The starting design is a 77-residue helical minibinder set against a glutathione S-transferase from Mycosphaerellaceae. All structures and binding effects described here come from a structure prediction model, not from laboratory measurement.

Target sequence: MPDLILHEYSWSGNCYKIRLTASLLGIKLKDRLEYDVLKGETRTPEYLSKVNANGRIPVLQIGEDTFLPESGAACHYLADGTNLLPTDRLQRAQVLQWMFFEQYSFEPYAGTLRFWLAKRDLESLSQEQKESIPEKRKQGDAALAIMNEHLSTRMFFVAEKLTVADVALYAYTHVAPEGGFDLSIFPHVQAWCERIARQPGYVAVN

Starting design: VSYEDLSPREKRKADRALAKRALADFDAAYRAGVFAPEEVKPYNLESFVDFFRARQGDPTPEQLQILEDVFLDDLFQ

Modelled complex:
Amino acid sequence: MPDLILHEYSWSGNCYKIRLTASLLGIKLKDRLEYDVLKGETRTPEYLSKVNANGRIPVLQIGEDTFLPESGAACHYLADGTNLLPTDRLQRAQVLQWMFFEQYSFEPYAGTLRFWLAKRDLESLSQEQKESIPEKRKQGDAALAIMNEHLSTRMFFVAEKLTVADVALYAYTHVAPEGGFDLSIFPHVQAWCERIARQPGYVAVN
Amino acid sequence: VSYEDLSPREKRKADRALAKRALADFDAAYRAGVFAPEEVKPYNLESFVDFFRARQGDPTPEQLQILEDVFLDDLFQ
Repeated sequence: MPDLILHEYSWSGNCYKIRLTASLLGIKLKDRLEYDVLKGETRTPEYLSKVNANGRIPVLQIGEDTFLPESGAACHYLADGTNLLPTDRLQRAQVLQWMFFEQYSFEPYAGTLRFWLAKRDLESLSQEQKESIPEKRKQGDAALAIMNEHLSTRMFFVAEKLTVADVALYAYTHVAPEGGFDLSIFPHVQAWCERIARQPGYVAVN
Repeated sequence: VSYEDLSPREKRKADRALAKRALADFDAAYRAGVFAPEEVKPYNLESFVDFFRARQGDPTPEQLQILEDVFLDDLFQ
């Protein structure tokens, strides 16, 4: 395994996806480089040209000169050939399906509300942002309801075993209460979160 | 329908759309080197607001809050 360096803003749930994946696999990160994203540290000419032209974290650095942006891609890279990614063609696609669901259908609501309510605060939000909270809550609840129904007959999202699909979904699900979500109305999601937290190699978001 | 005819809620949505377009323009200008990057070291809120002011005029206090929100949301993503 080449040396792995995580370029991150450690508070971000997307960065946590990579730390959790690595820890579940017993993969050592050689270093974790912290960026203050709210001060524009991922938008410097050096960062944009060398690390990520999209100006975002996380980025997994693989050896000296390879930089892999996108948390889902980094998790997939780490999990390939391991028990966190199935070998069956359909099950591999289902892992991607749930990772895209997380990124498109859940994180824009759960991640945004966490940032607004836990990192910033209600008093710092514009009136426009405050007015959008109910709809974002509704959309996040809709995603949680789909997850809860799926988990009503399953222990994990794909192949009845822990995969990076679970890691990707767990990252923002378990901290969703910081954004005002109530997980108690989604009992299968809540039980699944407890199940993930008990896995060997689990590491906390902090 | 002119901006003045919009409800307060519709005005806020229009102001957000304008702020998002302005941020995209700011980002493109920054990457293209229209600003001298060595002269303006940080990609920051002050620079973005100055960019907006030069093209759109002084923002109202409410518009300024929207500019800040749009900027911070983009940086955090």

The binder's third helix supplies much of the interface. Its Leu75 rests against target Leu38 and Arg43, and its Phe76 sits among target Tyr9, Trp11 and Phe115, while its Asp69, Asp73 and Asp74 make polar contacts. From the first helix, Arg12 and Arg16 pair with target Glu131 and Glu128. Each round mutates the running best, initially this design, and is compared with it.

Q: What does Asp73→Ala, in the binder's third helix, do?

A: It is predicted to weaken binding greatly. Asp73 lies against target Trp116 and hydrogen-bonds to both Trp116 and Gln129. Alanine's methyl group cannot accept such bonds, which probably explains why the model no longer places the binder with confidence.

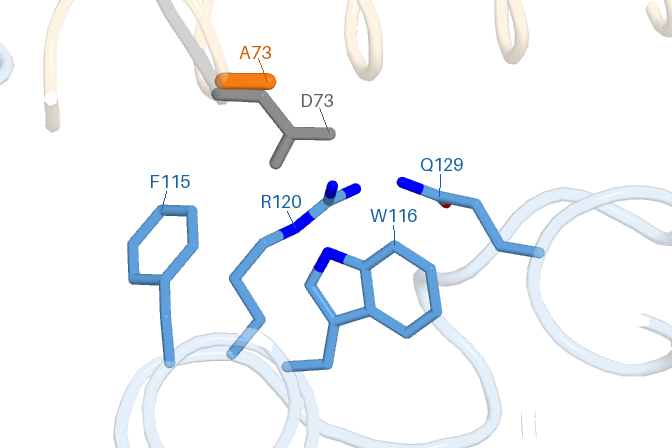
Asp73→Ala beside target Trp116 and Gln129, with the old side chain gray, the new one orange and target residues blue. Dashes in these pictures mark polar contacts in a single prediction; the text goes by what most predictions agree on, which may be fewer bonds.

Q: How does Asp69→Thr, one turn earlier in that helix, fare?

A: Predicted binding is essentially unchanged, and the mutation is not kept. Asp69 forms a salt bridge with target Arg120 and hydrogen-bonds to target Ser126. Threonine retains only the contact with target Gln129, and binder Asp73 stops resting on target Trp116. Asp69's polar bonds seem to add little, perhaps because water competes for them.

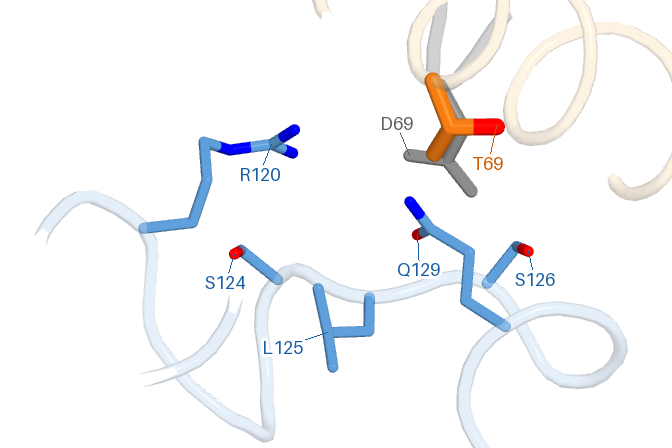
Asp69→Thr near target Arg120, Ser126 and Gln129.

Q: What follows from Arg9→Met with Arg12→Lys in the first helix?

A: The pair underperforms in silico. Arg9 only grazes target Glu131, whereas Arg12 forms a salt bridge with it and lies along target Gln127 and Glu128. The mutant has no reliable placement to inspect. Lysine keeps the charge but may miss arginine's broad guanidinium group, although either mutation could be responsible.

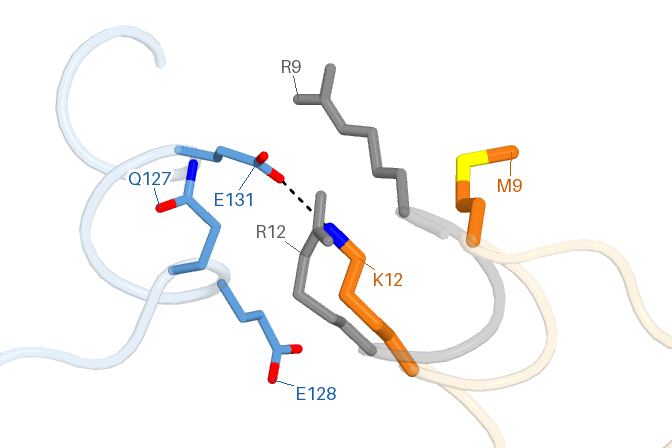
Arg9→Met and Arg12→Lys with target Gln127, Glu128 and Glu131.

Q: And Ile66→Val with Leu72→Phe, both in the third helix?

A: This design is less likely to bind, by the model. Valine loses Ile66's faint contact with target Ser126. Leu72 brushes target Leu38, Phe115 and Arg120, while phenylalanine settles against Leu38 alone. The rigid ring may suit this space poorly, but its effect cannot be separated from valine's.

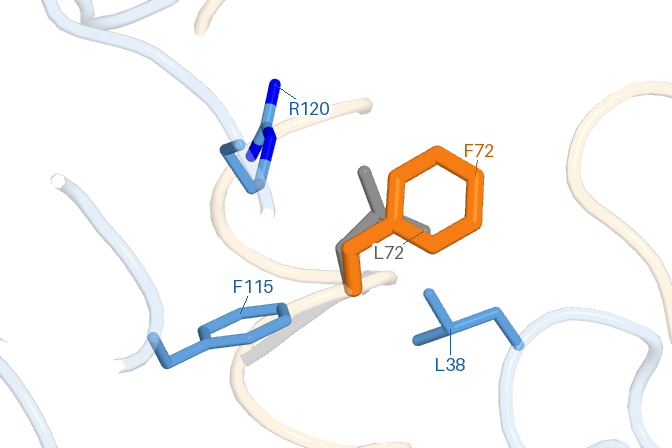
Leu72→Phe among target Leu38, Phe115 and Arg120.

Q: What happens with Asp74→Trp, near the end of the third helix?

A: It is computed to be about neutral, so the starting design remains the running best. Salt bridges to target Arg43 and Arg56 give way to packing against Arg43 and a backbone hydrogen bond to Arg56. Target Arg43 also gains a salt bridge with binder Asp27, loses binder Leu75 and lies near the like charge of binder Arg31. These gains and losses may cancel.

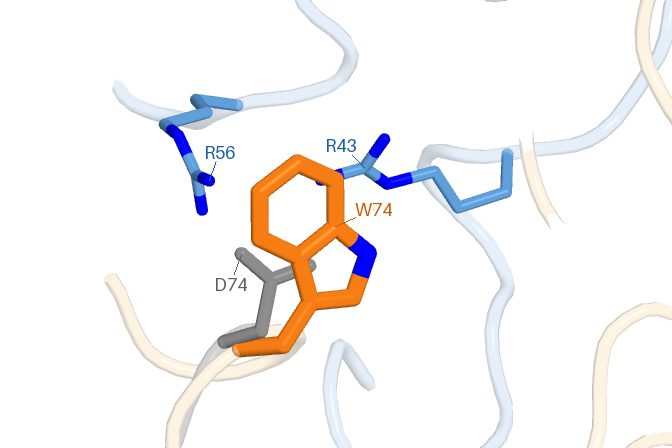
Asp74→Trp beside target Arg43 and Arg56.

Q: What is the effect of Asp25→Ala in the first helix?

A: It is expected to enhance affinity, and it joins the running best. Neither residue makes lasting contact with the target, so the interface does not explain the result. Alanine favors helices more than aspartate does and may steady the binder's fold.

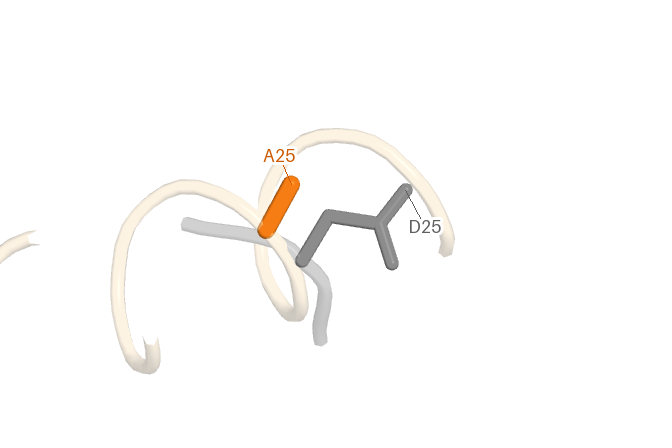
Asp25→Ala, with no target residue near enough to draw.

Q: How does Phe71→Leu, in the third helix, compare?

A: It outperforms the running best in silico and is carried forward. Position 71 has no persistent target contact before or after, but binder Tyr30 now rests against target Arg43. The smaller side chain may let the binder's helices settle differently.

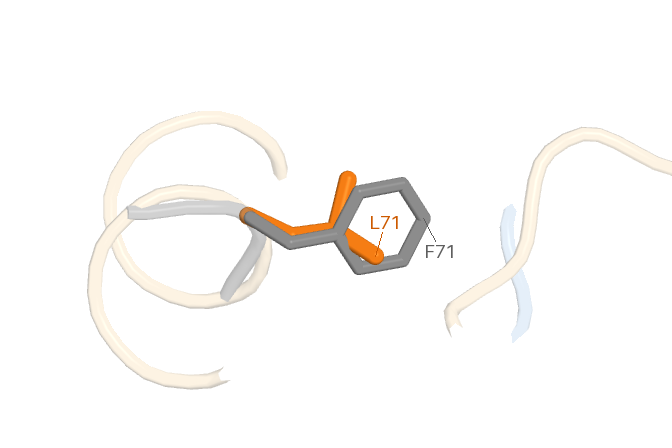
Phe71→Leu, with no target residue within drawing range.

Q: What comes of Gln65→Asp with Phe76→Tyr, both in the third helix?

A: The model rates binding about as likely as before, and neither is kept. Aspartate still touches target Ser126 but loses Gln65's contact with target Leu125 and its hydrogen bond to the Ser124 backbone. Tyrosine preserves the packing with target Tyr9, Trp11 and Phe115 and adds a hydrogen bond to target Tyr172. Both mutations may be neutral, or one may offset the other.

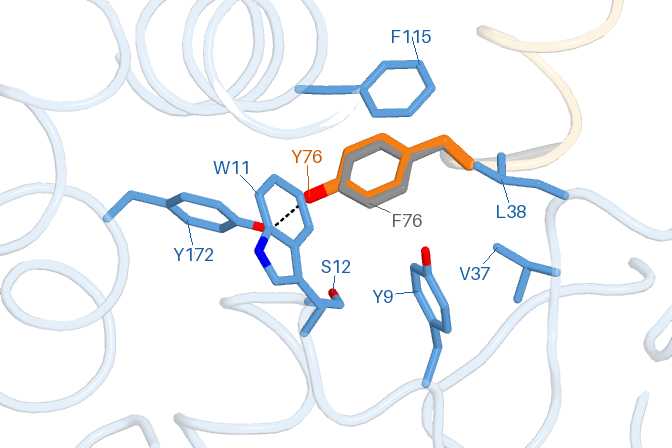
Phe76→Tyr among target Tyr9, Trp11, Phe115 and Tyr172.

Q: What about Asp74→Asn together with Phe76→Leu?

A: The combination is computed to be strongly unfavorable. Asparagine keeps hydrogen bonds to target Arg43 and Arg56 but, being uncharged, forfeits the salt bridges. Leucine reaches target Tyr9 and Phe115 but not Trp11. Binder Tyr30 also lets go of target Arg43, and binder Asp73 no longer lies against target Trp116. New links from binder Asp27 to target Arg43 and binder Arg31 to target Asn54 apparently fail to compensate. Losing the charge, the ring or both could account for the drop.

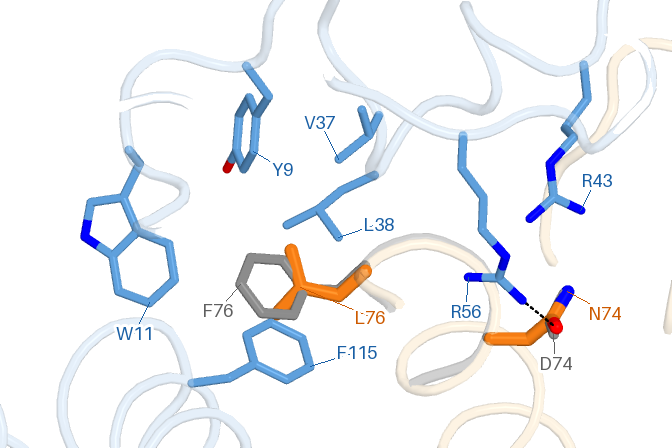
Asp74→Asn and Phe76→Leu with target Tyr9, Trp11, Arg43, Arg56 and Phe115.

Q: How does Leu75→Met, between those positions, turn out?

A: It is expected to reduce affinity. Leucine touches both Leu38 and Arg43 of the target, while methionine keeps only Leu38. A branched side chain seems to fill this spot better than a slender, flexible one.

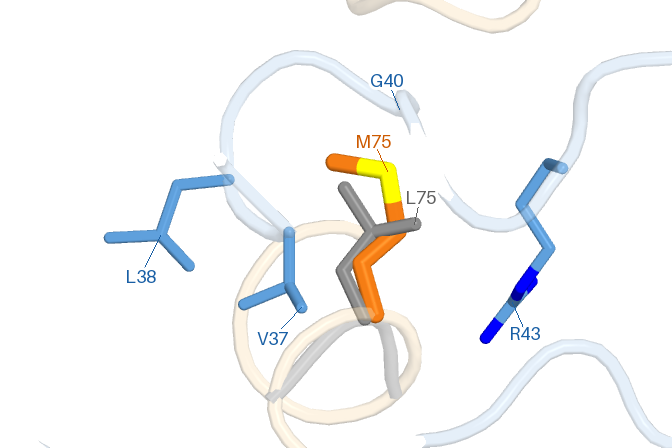
Leu75→Met near target Val37, Leu38, Gly40 and Arg43.

Q: What does Asp74→Glu do?

A: The mutant underperforms in silico. In the running best, Asp74 makes salt bridges and backbone hydrogen bonds with target Arg43 and Arg56. Glutamate, one methylene longer, engages only Arg43, which also pairs with binder Asp27 and comes close to the positive binder Arg31. Since the tolerated tryptophan had a backbone bond to Arg56, staying in touch with both arginines may matter more than charge alone.

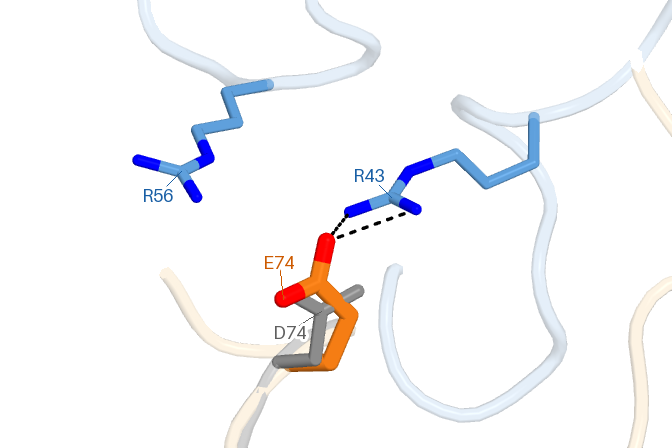
Asp74→Glu beside target Arg43 and Arg56.

Q: What is the result of Tyr43→Ile, in a binder loop?

A: The design becomes far less likely to bind, by the model. Binder Tyr43 lies against target Arg43 and hydrogen-bonds to it, whereas isoleucine offers only packing. Binder Asp74 also loses its bonds to target Arg56, and binder Arg12 leaves target Gln127. The tyrosine may hold Arg43 in a position that organizes the surrounding interface.

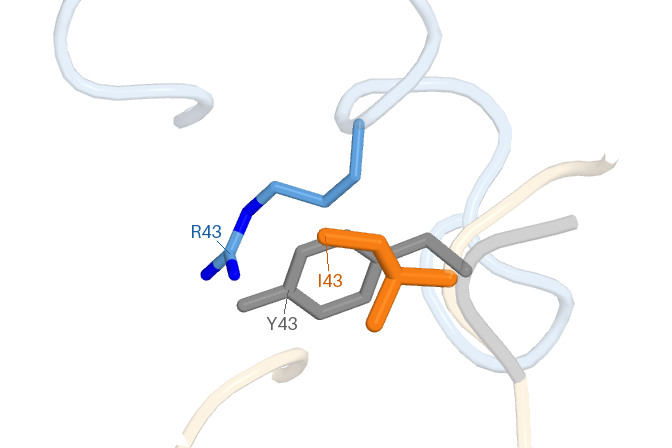
Binder Tyr43→Ile next to target Arg43.

Q: How do Pro37→Lys, in a loop, and Asp69→Gly, in the third helix, fare together?

A: They are predicted to strengthen binding, and both enter the running best. Neither residue at position 37 holds a target contact. Glycine gives up the bonds to target Arg120 and Ser126 and only skims Arg120 and Gln129. As with threonine, Asp69 appears dispensable, but the contacts do not explain the gain, and neither mutation can be credited alone.

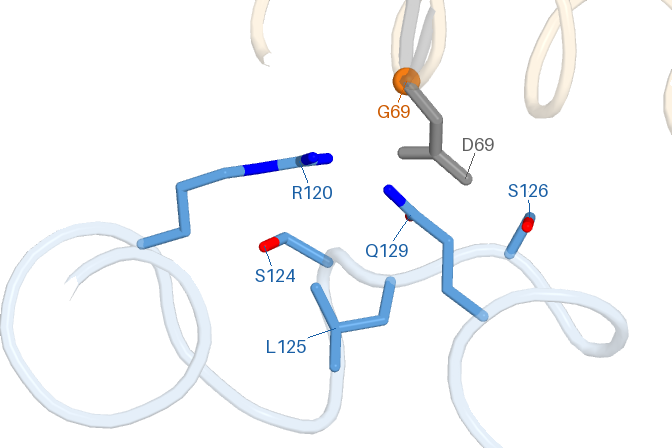
Asp69→Gly near target Arg120, Ser126 and Gln129.

Q: What follows from Arg31→Glu in the first helix?

A: The charge reversal is computed to be unfavorable. Arg31 hydrogen-bonds to the backbone of target Ala53, while glutamate finds no lasting partner, plausibly because it cannot donate a bond to a carbonyl oxygen. Binder Tyr30 also loses its packing with target Arg43, and binder Asp74 its backbone bond to target Arg56.

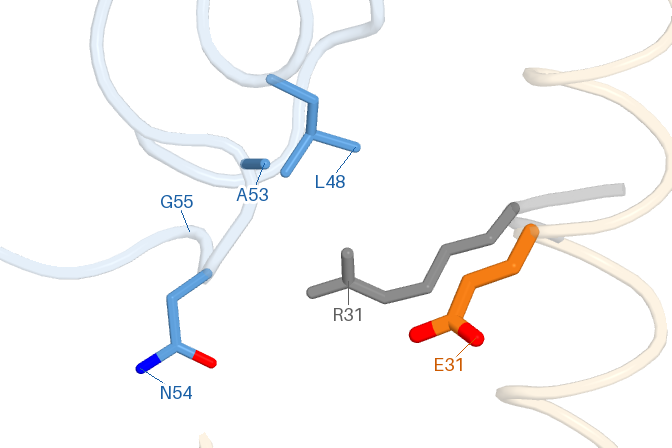
Arg31→Glu near target Leu48, Ala53, Asn54 and Gly55.

Q: And Leu72→Asn combined with Phe76→Leu?

A: Together they are expected to reduce affinity. Leu72 now rests on target Leu38 and Arg120, and asparagine trades Arg120 for Phe115, putting a polar amide between nonpolar groups. Leucine at 76 again misses target Trp11. That loss recurs in both rounds containing Phe76→Leu, which suggests that the ring matters, though neither round isolates it.

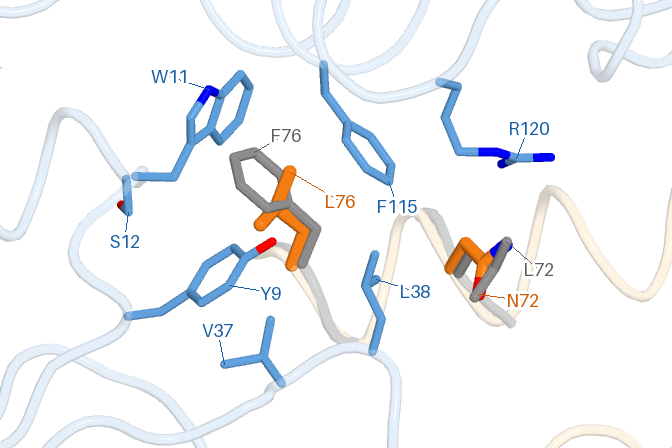
Leu72→Asn and Phe76→Leu among target Tyr9, Trp11, Leu38, Phe115 and Arg120.

Q: What happens with Leu75→Trp?

A: It is predicted to weaken binding and is not kept. Tryptophan retains target Leu38 and Arg43 and spreads across Val37, Lys39 and Gly40. Binder Asp27 and Arg31 gain contacts with target Arg43 and Asn54, respectively, but binder Tyr30 stops packing against Arg43 and binder Gln77 loses its backbone bond to target Arg56. The bulky ring may disturb neighboring interactions worth more than the surface it covers.

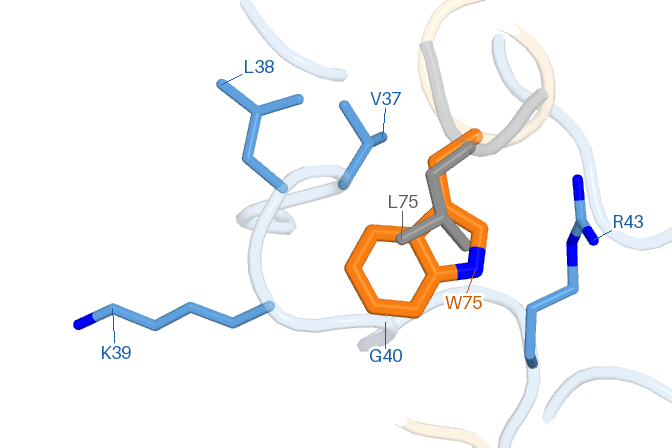
Leu75→Trp against target Val37, Leu38, Lys39, Gly40 and Arg43.

The best design overall carries Asp25→Ala, Pro37→Lys, Asp69→Gly and Phe71→Leu. It far outperforms the start in silico, and its interface is modelled with confidence.

Final design: VSYEDLSPREKRKADRALAKRALAAFDAAYRAGVFAKEEVKPYNLESFVDFFRARQGDPTPEQLQILEGVLLDDLFQ

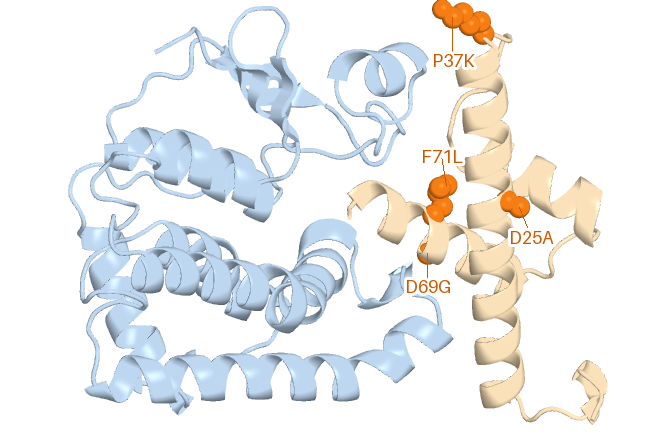
The whole final complex, with the target pale blue, the binder pale orange and side chains that differ from the start as orange spheres.

Against this target, the predictions favor an interface centered on the end of the binder's third helix. They favor aspartate at 73 to accept hydrogen bonds from target Trp116 and Gln129, a residue at 74 that engages both target Arg43 and Arg56, as aspartate does, and leucine at 75. Paired mutations suggest, less firmly, an aromatic ring at 76 to reach target Trp11, leucine at 72, and arginine at 12 facing target Glu131. Binder Tyr43 and Arg31 are preferred as hydrogen-bonding partners for target Arg43 and the Ala53 backbone.

The predictions argue against removing those hydrogen bonds, lengthening Asp74 to glutamate, or replacing Leu75 with methionine or tryptophan. Position 69 needs no salt bridge, and extra contacts are no guarantee of improvement. The computed gains come from rounds that leave the central contacts in place and include a mutation away from the interface.